# Editing an antibody Fv against a STAS domain-containing protein

The target is a STAS domain-containing protein from Thalassotalea euphylliae.

Target sequence: MSTSSAILNVAHGKFQLAIEDDILSIVLRGEANEQSAAKYIDCVATQVNKLSHKPFGILIDTSGFRGATPGAFEVSNRYNKQLLNMPSFAGKAVVCSPSTSAIYNISVAQQQHAQQQVEQGLQKQFNDTASASQWLRQQIIERY

Starting Fv, with heavy and light chains each numbered sequentially: VH: QVQLQQSGAELVRPGTSVKISCKASGYNLTFALIGWVKQRPGHGLEWIGDIELKNLRKNYNEKFKGKATLTADTSSSTAYMQLSSLTSEDSAVYFCATEYRGNMYWGQGTTLTVSS VL: DIQMTQSSSSFSVSLGDRTTITCKASEDVYLMVAWFQQKPGNAPRLLISGADNLQTGVPSRFSGSGSGKDYTLSITSLQTEDVATYYCQQYFDPPRTFGGGTKLEIK

Co-folded model of the target and the binder:
């Protein structure tokens, strides 16, 4: 049963956020620049603040994502690396299409926090939303 | 009831080491994150580091790397902090703390006195 | 490290008055701010997490607010049991850091 949904559109339509149960679901579209990344992180932080008193997961659908400027990556990386310091953070599932899987792998190789999250079992790649959600629910249950 | 029980006060000489324990009980300890805080008389609070009991993942305040070593025994639900090469600057009250279901729980504190 | 600055080390306040304690972070901390109360001889007590989330069992006269770098703890209708030292803490970027503390005293 869905208990709430938060769908946030930036003027350029770059992302959507929704909460279902204990999962923050994110859809990324198009390219991100510093301005859109800053807005994105403000929105994400607000939603995470609502979830972080209990175990929670993050699901990111990148199938429509085409990349980000270096400045956009820097803005988002600063926030994302702090997820390791939240005891309630249970994991992050990244849904890739065939075309975005290579981008994801390069991104992980270039970002120390992402490498650490993968190594610690806190981040994992998936080909579809259903498998990603199932994995996240398991991670959340294990932290209860 | 969530409880953190710390080992008792220590009076030790400079140059030695001490190991403070923090036994956790009363909740699901598999993913417990146990943090450590230093408080000197008349000073504020300093976060030393934390350790997750399941994965033994650790984060240290850089200021305390080399001074503090965090360990844990998952089977006894006990976290440990070892302080090495003790000086008078290490005299303080040390707390352990944990977060569970949005609440924070603290040990009673362990007073360490380093005296020649 | 992110520094947390509490500009006043102490306040003298009358019973029943409102007071606020402010905390400024050296960088944005994205609402990841906690407020603690500590009385002599005791461990700190968490009052507020996430800038404005009041903890269970904490009286409603306590509240928190803020965003970006600037955060406040408000106490309305001050009671004698509120005499304590109050610390803010950021938990956004390791290491977690505390403000220097603000001691509330009764006039």
């Amino acid at each position: 049963m869905s208990t709430s949904s938060a769908i946030l559109n930036v003027a350029h339509g770059k992302f959507q956020l929704a909460i279902e149960d204990d999962i923050l679901s994110i859809v990324l579209r198009g390219e991100a620049n510093e301005q859109s990344a800053a807005k994105y992180i403000d929105c994400v932080a607000t939603q995470v603040n609502k979830l972080s008193h209990k175990p929670f997961g993050i699901l990111i659908d990148t199938s429509g994502f085409r990349g980000a400027t270096p400045g956009a990556f820097e803005v988002s990386n600063r926030y994302n690396k702090q997820l390791l310091n939240m005891p309630s953070f249970a994991g992050k599932a990244v849904v890739c299409s065939p075309s975005t899987s290579a981008i994801y792998n390069i991104s992980v190789a270039q970002q120390q926090h992402a490498q650490q999250q993968v190594e610690q079992g806190l981040q994992k790649q998936f080909n579809d939303t259903a498998s990603a959600s199932q994995w996240l629910r398991q991670q959340i249950i294990e932290r209860y | 009831q969530v409880q953190l029980q710390q080992s008792g006060a220590e009076l030790v000489r400079p140059g030695t080491s001490v190991k403070i324990s923090c036994k956790a009980s009363g909740y699901n300890l598999t993913f417990a994150l146990i943090g450590w805080v230093k408080q000197r008389p008349g000073h504020g609070l300093e976060w030393i580091g934390d350790i997750e009991l399941k994965n033994l993942r650790k984060n240290y305040n850089e200021k305390f790397k080399g001074k503090a070593t965090l360990t844990a025994d998952t089977s006894s639900s006990t976290a440990y902090m070892q302080l090495s090469s003790l000086t008078s600057e290490d005299s303080a009250v040390y707390f352990c703390a944990t977060e569970y279901r949005g609440n924070m729980y603290w040990g009673q504190g362990t007073t360490l006195t380093v005296s020649s | 490290d992110i520094q947390m600055t509490q500009s006043s080390s102490s306040f003298s306040v009358s019973l029943g008055d409102r007071t606020t304690i402010t905390c400024k972070a050296s960088e944005d901390v994205y609402l990841m701010v906690a407020w603690f109360q500590q009385k002599p001889g005791n461990a700190p007590r968490l009052l507020i997490s996430g800038a404005d989330n009041l903890q269970t069992g904490v009286p409603s006269r306590f509240s928190g607010s803020g965003s970006g770098k600037d955060y406040t703890l408000s106490i309305t209708s001050l009671q004698t049991e509120d005499v304590a030292t109050y610390y803010c803490q950021q938990y956004f970027d390791p290491p977690r850091t505390f403000g220097g503390g603000t001691k509330l005293e009764i006039k």

All structures and outcomes here are computed predictions, and none has been confirmed by experiment.

Mutant 1. The edit is heavy N28→D, in CDR-H1, where the asparagine has no lasting contact with the target. Predicted affinity falls relative to the starting design, which remains the running best. The mutant cannot be placed reliably on the target, and the contacts do not explain the loss.

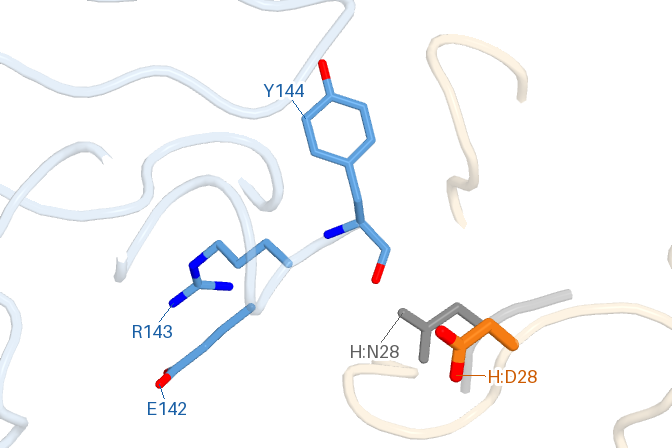
Heavy N28→D near target E142, R143 and Y144, with the old side chain gray, the new one orange and target residues blue. Each close-up shows one of several predicted models, with close polar atoms joined by dashes; the text follows the consensus of the predictions, so the two can differ.

Mutant 2. Heavy G102→V changes a CDR-H3 glycine whose backbone forms a hydrogen bond with the backbone of target H53. Predicted affinity falls sharply, and the binding geometry becomes uncertain. Glycine allows close approach and unusual backbone angles, so a branched valine may crowd the target or bend the loop away.

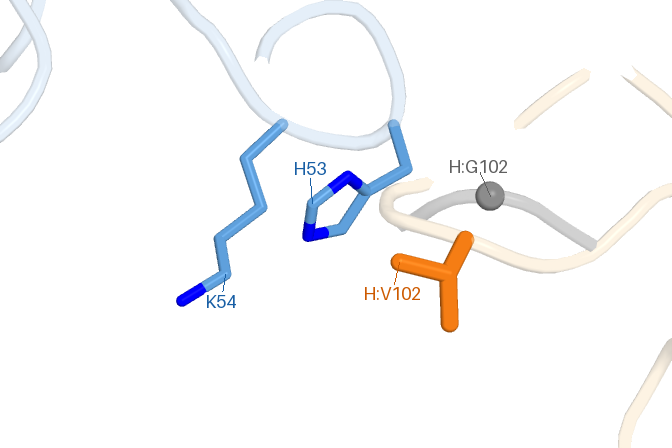
Heavy G102→V, overlaid on the earlier pose, with target H53 and K54.

Mutant 3. In CDR-L1, light L31→Y replaces a leucine that only grazes target N49. The result is a fall in predicted affinity. No dependable structure shows where the tyrosine goes, but its larger ring may fit poorly here.

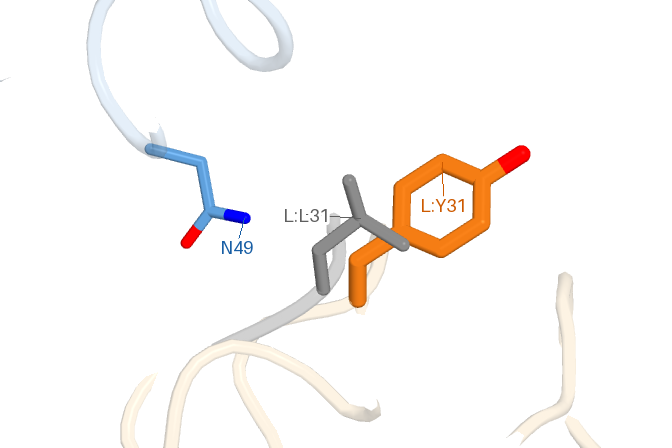
Light L31→Y, overlaid on the earlier pose, beside target N49.

Mutant 4. This mutant combines heavy N28→H + light D93→Y. The asparagine has no regular partner, while the aspartate, in CDR-L3, lies against target Q82 and hydrogen-bonds to it. Predicted affinity falls steeply, leaving the new contacts unresolved. Trading a small hydrogen-bonding acid for a bulky ring is a plausible cause, although the two edits cannot be separated.

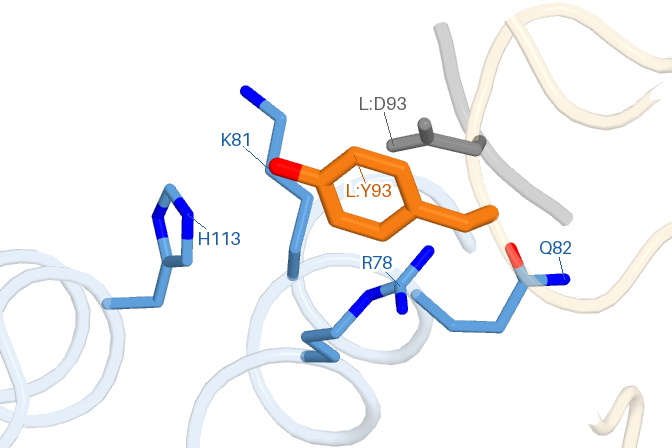
Light D93→Y among target R78, K81, Q82 and H113.

Mutant 5. Heavy F31→D exchanges a CDR-H1 ring that rests on target R143 for an acid. Predicted affinity falls. A salt bridge to the arginine might seem possible, yet no convincing complex emerges. The negative charge may be unwelcome so near target E142.

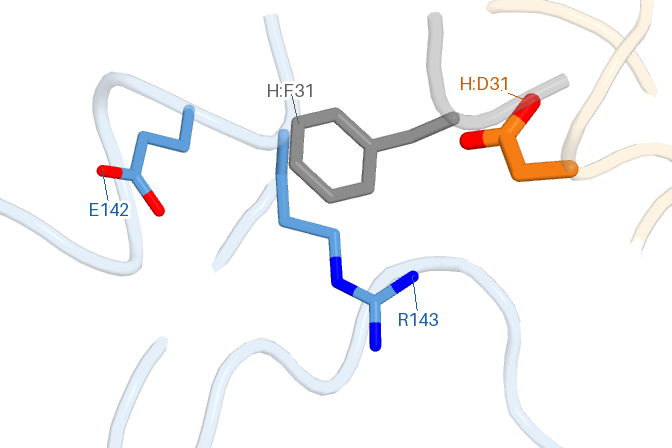
Heavy F31→D beside target E142 and R143.

Mutant 6. The edits are heavy K54→F + light F92→L. The lysine, in CDR-H2, makes no consistent contact, whereas the CDR-L3 phenylalanine nestles among target R78, Y79 and Q82. There is a large fall in predicted affinity, with no trustworthy placement of the Fv. Leucine may cover that patch less well than a flat ring, but the heavy-chain edit could also contribute.

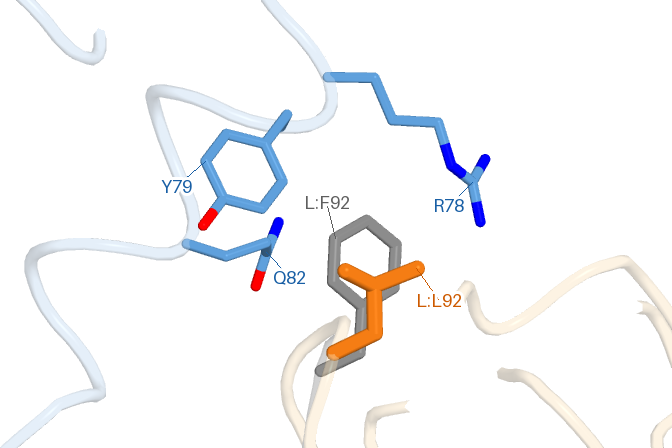
Light F92→L, overlaid on the earlier pose, with target R78, Y79 and Q82.

Mutant 7. Light F92→Y adds a hydroxyl to the ring that meets target R78, Y79 and Q82. Predicted affinity falls. The new contacts are uncertain, but the site may lack either room for the hydroxyl or a partner to repay the cost of burying it.

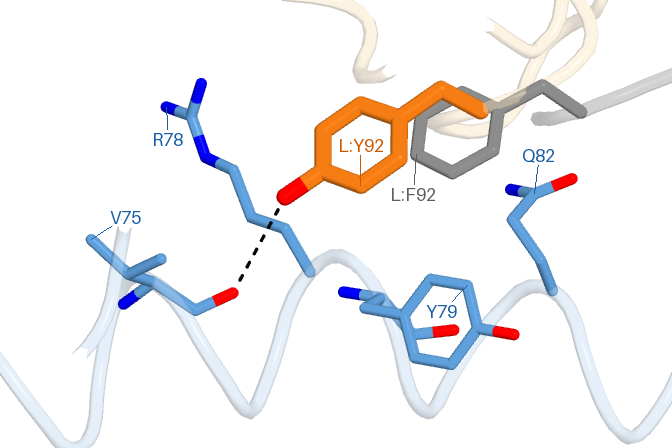
Light F92→Y among target V75, R78, Y79 and Q82.

Mutant 8. Light F92→N puts a small amide in place of the same ring, against target R78, Y79 and Q82. Predicted affinity falls a long way, and no clear binding mode is found. Since tyrosine costs less than asparagine, the broad aromatic surface probably matters, with phenylalanine the best fit of those tried.

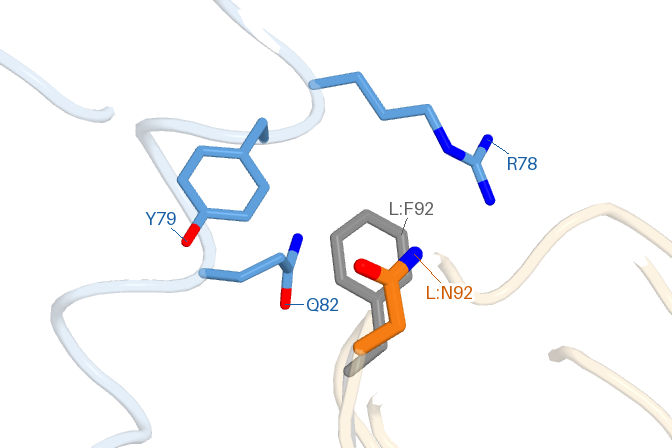
Light F92→N, overlaid on the earlier pose, with target R78, Y79 and Q82.

Mutant 9. Heavy L33→P + light N53→R alters a CDR-H1 leucine that leans on target P87 and a CDR-L2 asparagine that just brushes target N49. Predicted affinity rises sharply, and this mutant replaces the starting design as the running best. The proline keeps the contact with target P87, while the arginine hydrogen-bonds to the backbone of target N49 and lies against target H53. Arginine's longer reach may explain the gain, though proline could also help by stiffening its loop, and neither edit is tested alone.

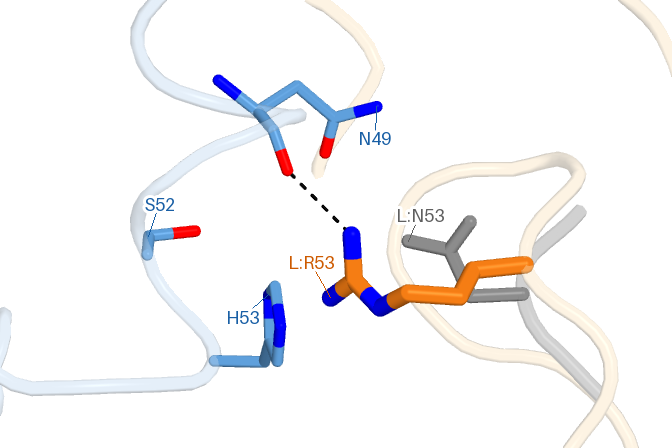
Light N53→R with target N49, S52 and H53.

Mutant 10. Heavy F31→N replaces the ring on target R143 with a neutral amide. Predicted affinity is essentially unchanged, and the edit is not carried forward. The asparagine finds no stable contact, so the ring's packing appears dispensable in this background. That suggests the aspartate in mutant 5 suffers more from its charge than from the missing ring.

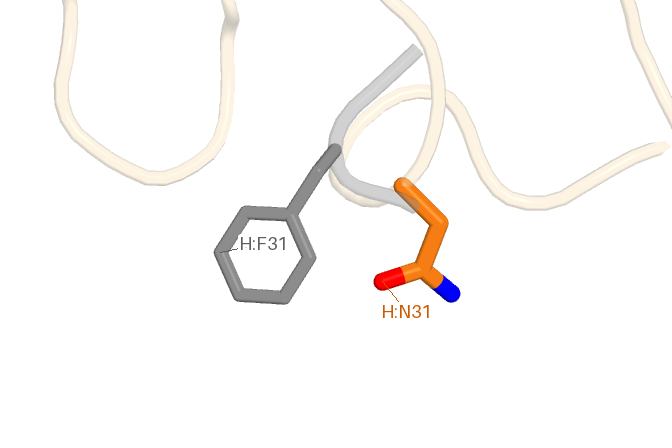
Heavy F31→N, with the earlier binder overlaid on the new pose.

Mutant 11. Light L31→E + light D52→N changes two neighbours of target N49: in the running best the leucine presses against it, and the CDR-L2 aspartate skims it. Predicted affinity falls heavily, and the complex is poorly defined. Putting a charge where a nonpolar side chain packs may be costly, but the share of each edit is unknown.

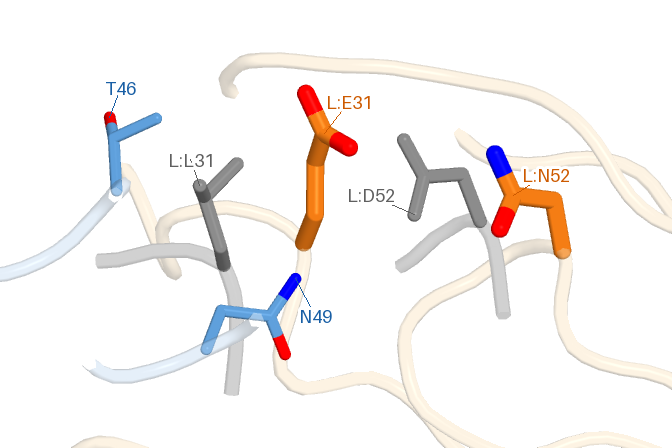
Light L31→E + light D52→N with target T46 and N49.

Mutant 12. The edits are heavy G102→A + light Y30→D. The glycine now makes only glancing contact with target H53, while the CDR-L1 tyrosine spans target I41, A45 and Y79. A steep fall in predicted affinity follows, without a reliable structure. A short acid is probably a poor cover for this largely hydrophobic helical surface, and alanine may also disturb CDR-H3, as suspected for valine.

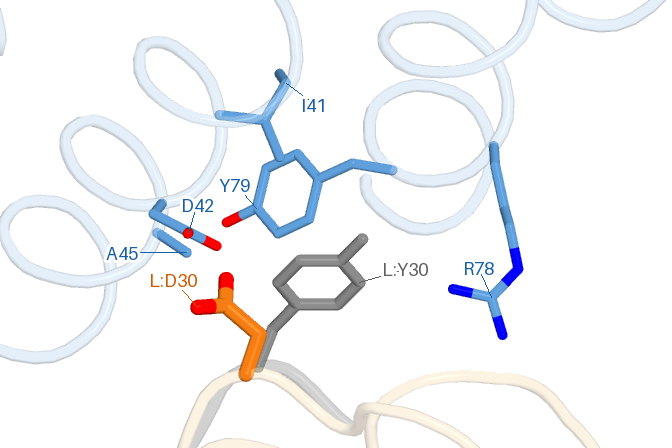
Light Y30→D, overlaid on the earlier pose, with target I41, D42, A45, R78 and Y79.

Mutant 13. Light D93→E lengthens the acid that touches and hydrogen-bonds to target Q82. Predicted affinity rises, making this the running best. The glutamate gives up that hydrogen bond but stays against target Q82 and forms a salt bridge with target R78. Elsewhere, light L31 gains contact with target T46. The extra methylene probably brings the charge within reach of the arginine.

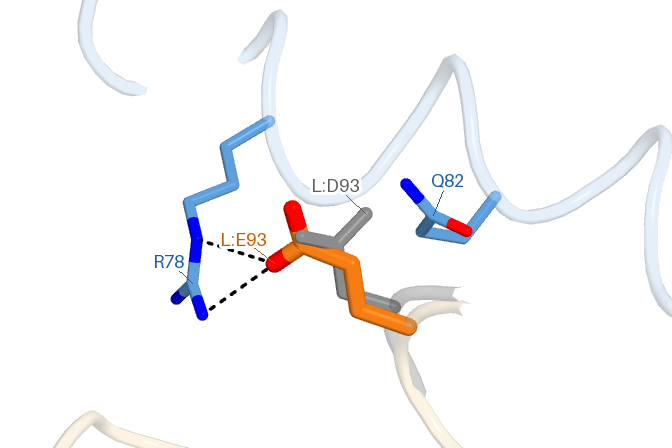
Light D93→E with target R78 and Q82.

Mutant 14. Heavy P33→F replaces the proline from mutant 9, which sits against target P87. Predicted affinity rises, and the edit joins the running best. The ring covers both target N85 and P87. Heavy R57 and N59 gain hydrogen bonds to target N85, and heavy N28 gains one to the backbone of target Y144. Meanwhile, light R53 loses its packing against target H53, as does light P94 against target N85. The larger side chain seems to settle the heavy chain more fully onto the target, outweighing those losses.

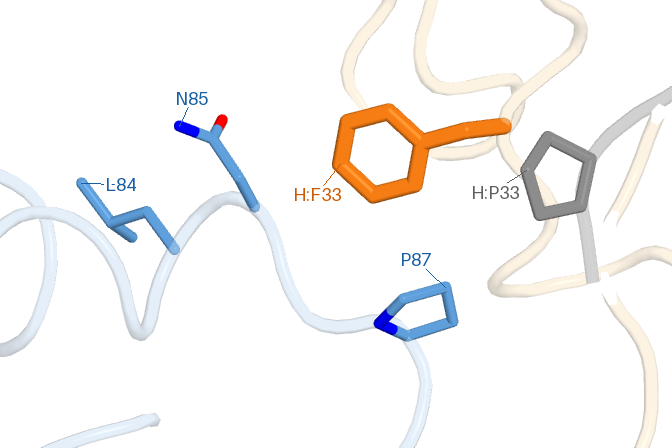
Heavy P33→F with target L84, N85 and P87.

The best design overall is mutant 14, which differs from the start by heavy L33→F + light N53→R + light D93→E. Its predicted affinity is far higher, and its interface is modelled with confidence.

Final sequence: VH: QVQLQQSGAELVRPGTSVKISCKASGYNLTFAFIGWVKQRPGHGLEWIGDIELKNLRKNYNEKFKGKATLTADTSSSTAYMQLSSLTSEDSAVYFCATEYRGNMYWGQGTTLTVSS VL: DIQMTQSSSSFSVSLGDRTTITCKASEDVYLMVAWFQQKPGNAPRLLISGADRLQTGVPSRFSGSGSGKDYTLSITSLQTEDVATYYCQQYFEPPRTFGGGTKLEIK

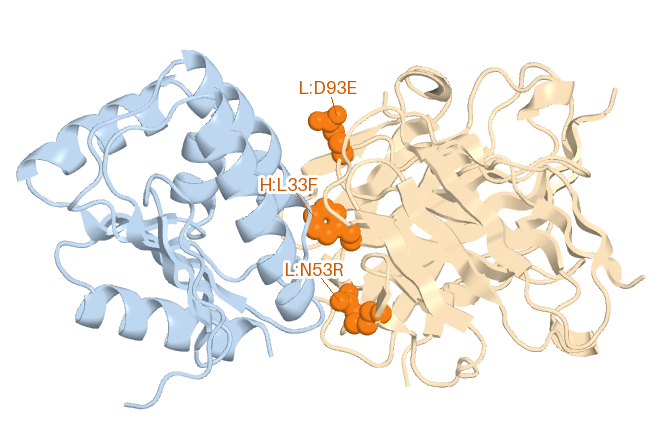
The final complex, with the target pale blue, the binder pale orange and the side chains that differ from the start as orange spheres.

Against this target, the predictions favor aromatic light-chain residues on the helical surface: tyrosine at light 30 over target I41, A45 and Y79, and phenylalanine at light 92 against target R78, Y79 and Q82. Around these they favor long charged side chains, with light E93 joining light E27 at target R78 and, less certainly, light R53 reaching the backbone of target N49. On the heavy chain they favor phenylalanine at position 33 over target N85 and P87, supported by hydrogen bonds from heavy R57 and N59.

The predictions also favor keeping glycine at heavy 102 and leucine at light 31, while heavy 31 accepts either phenylalanine or asparagine. They argue against aspartate at heavy 28 or 31, and against smaller or more polar replacements for light F92. Acids at light 30 or 31 and tyrosine at light 93 also look unfavorable, though that evidence comes only from paired edits.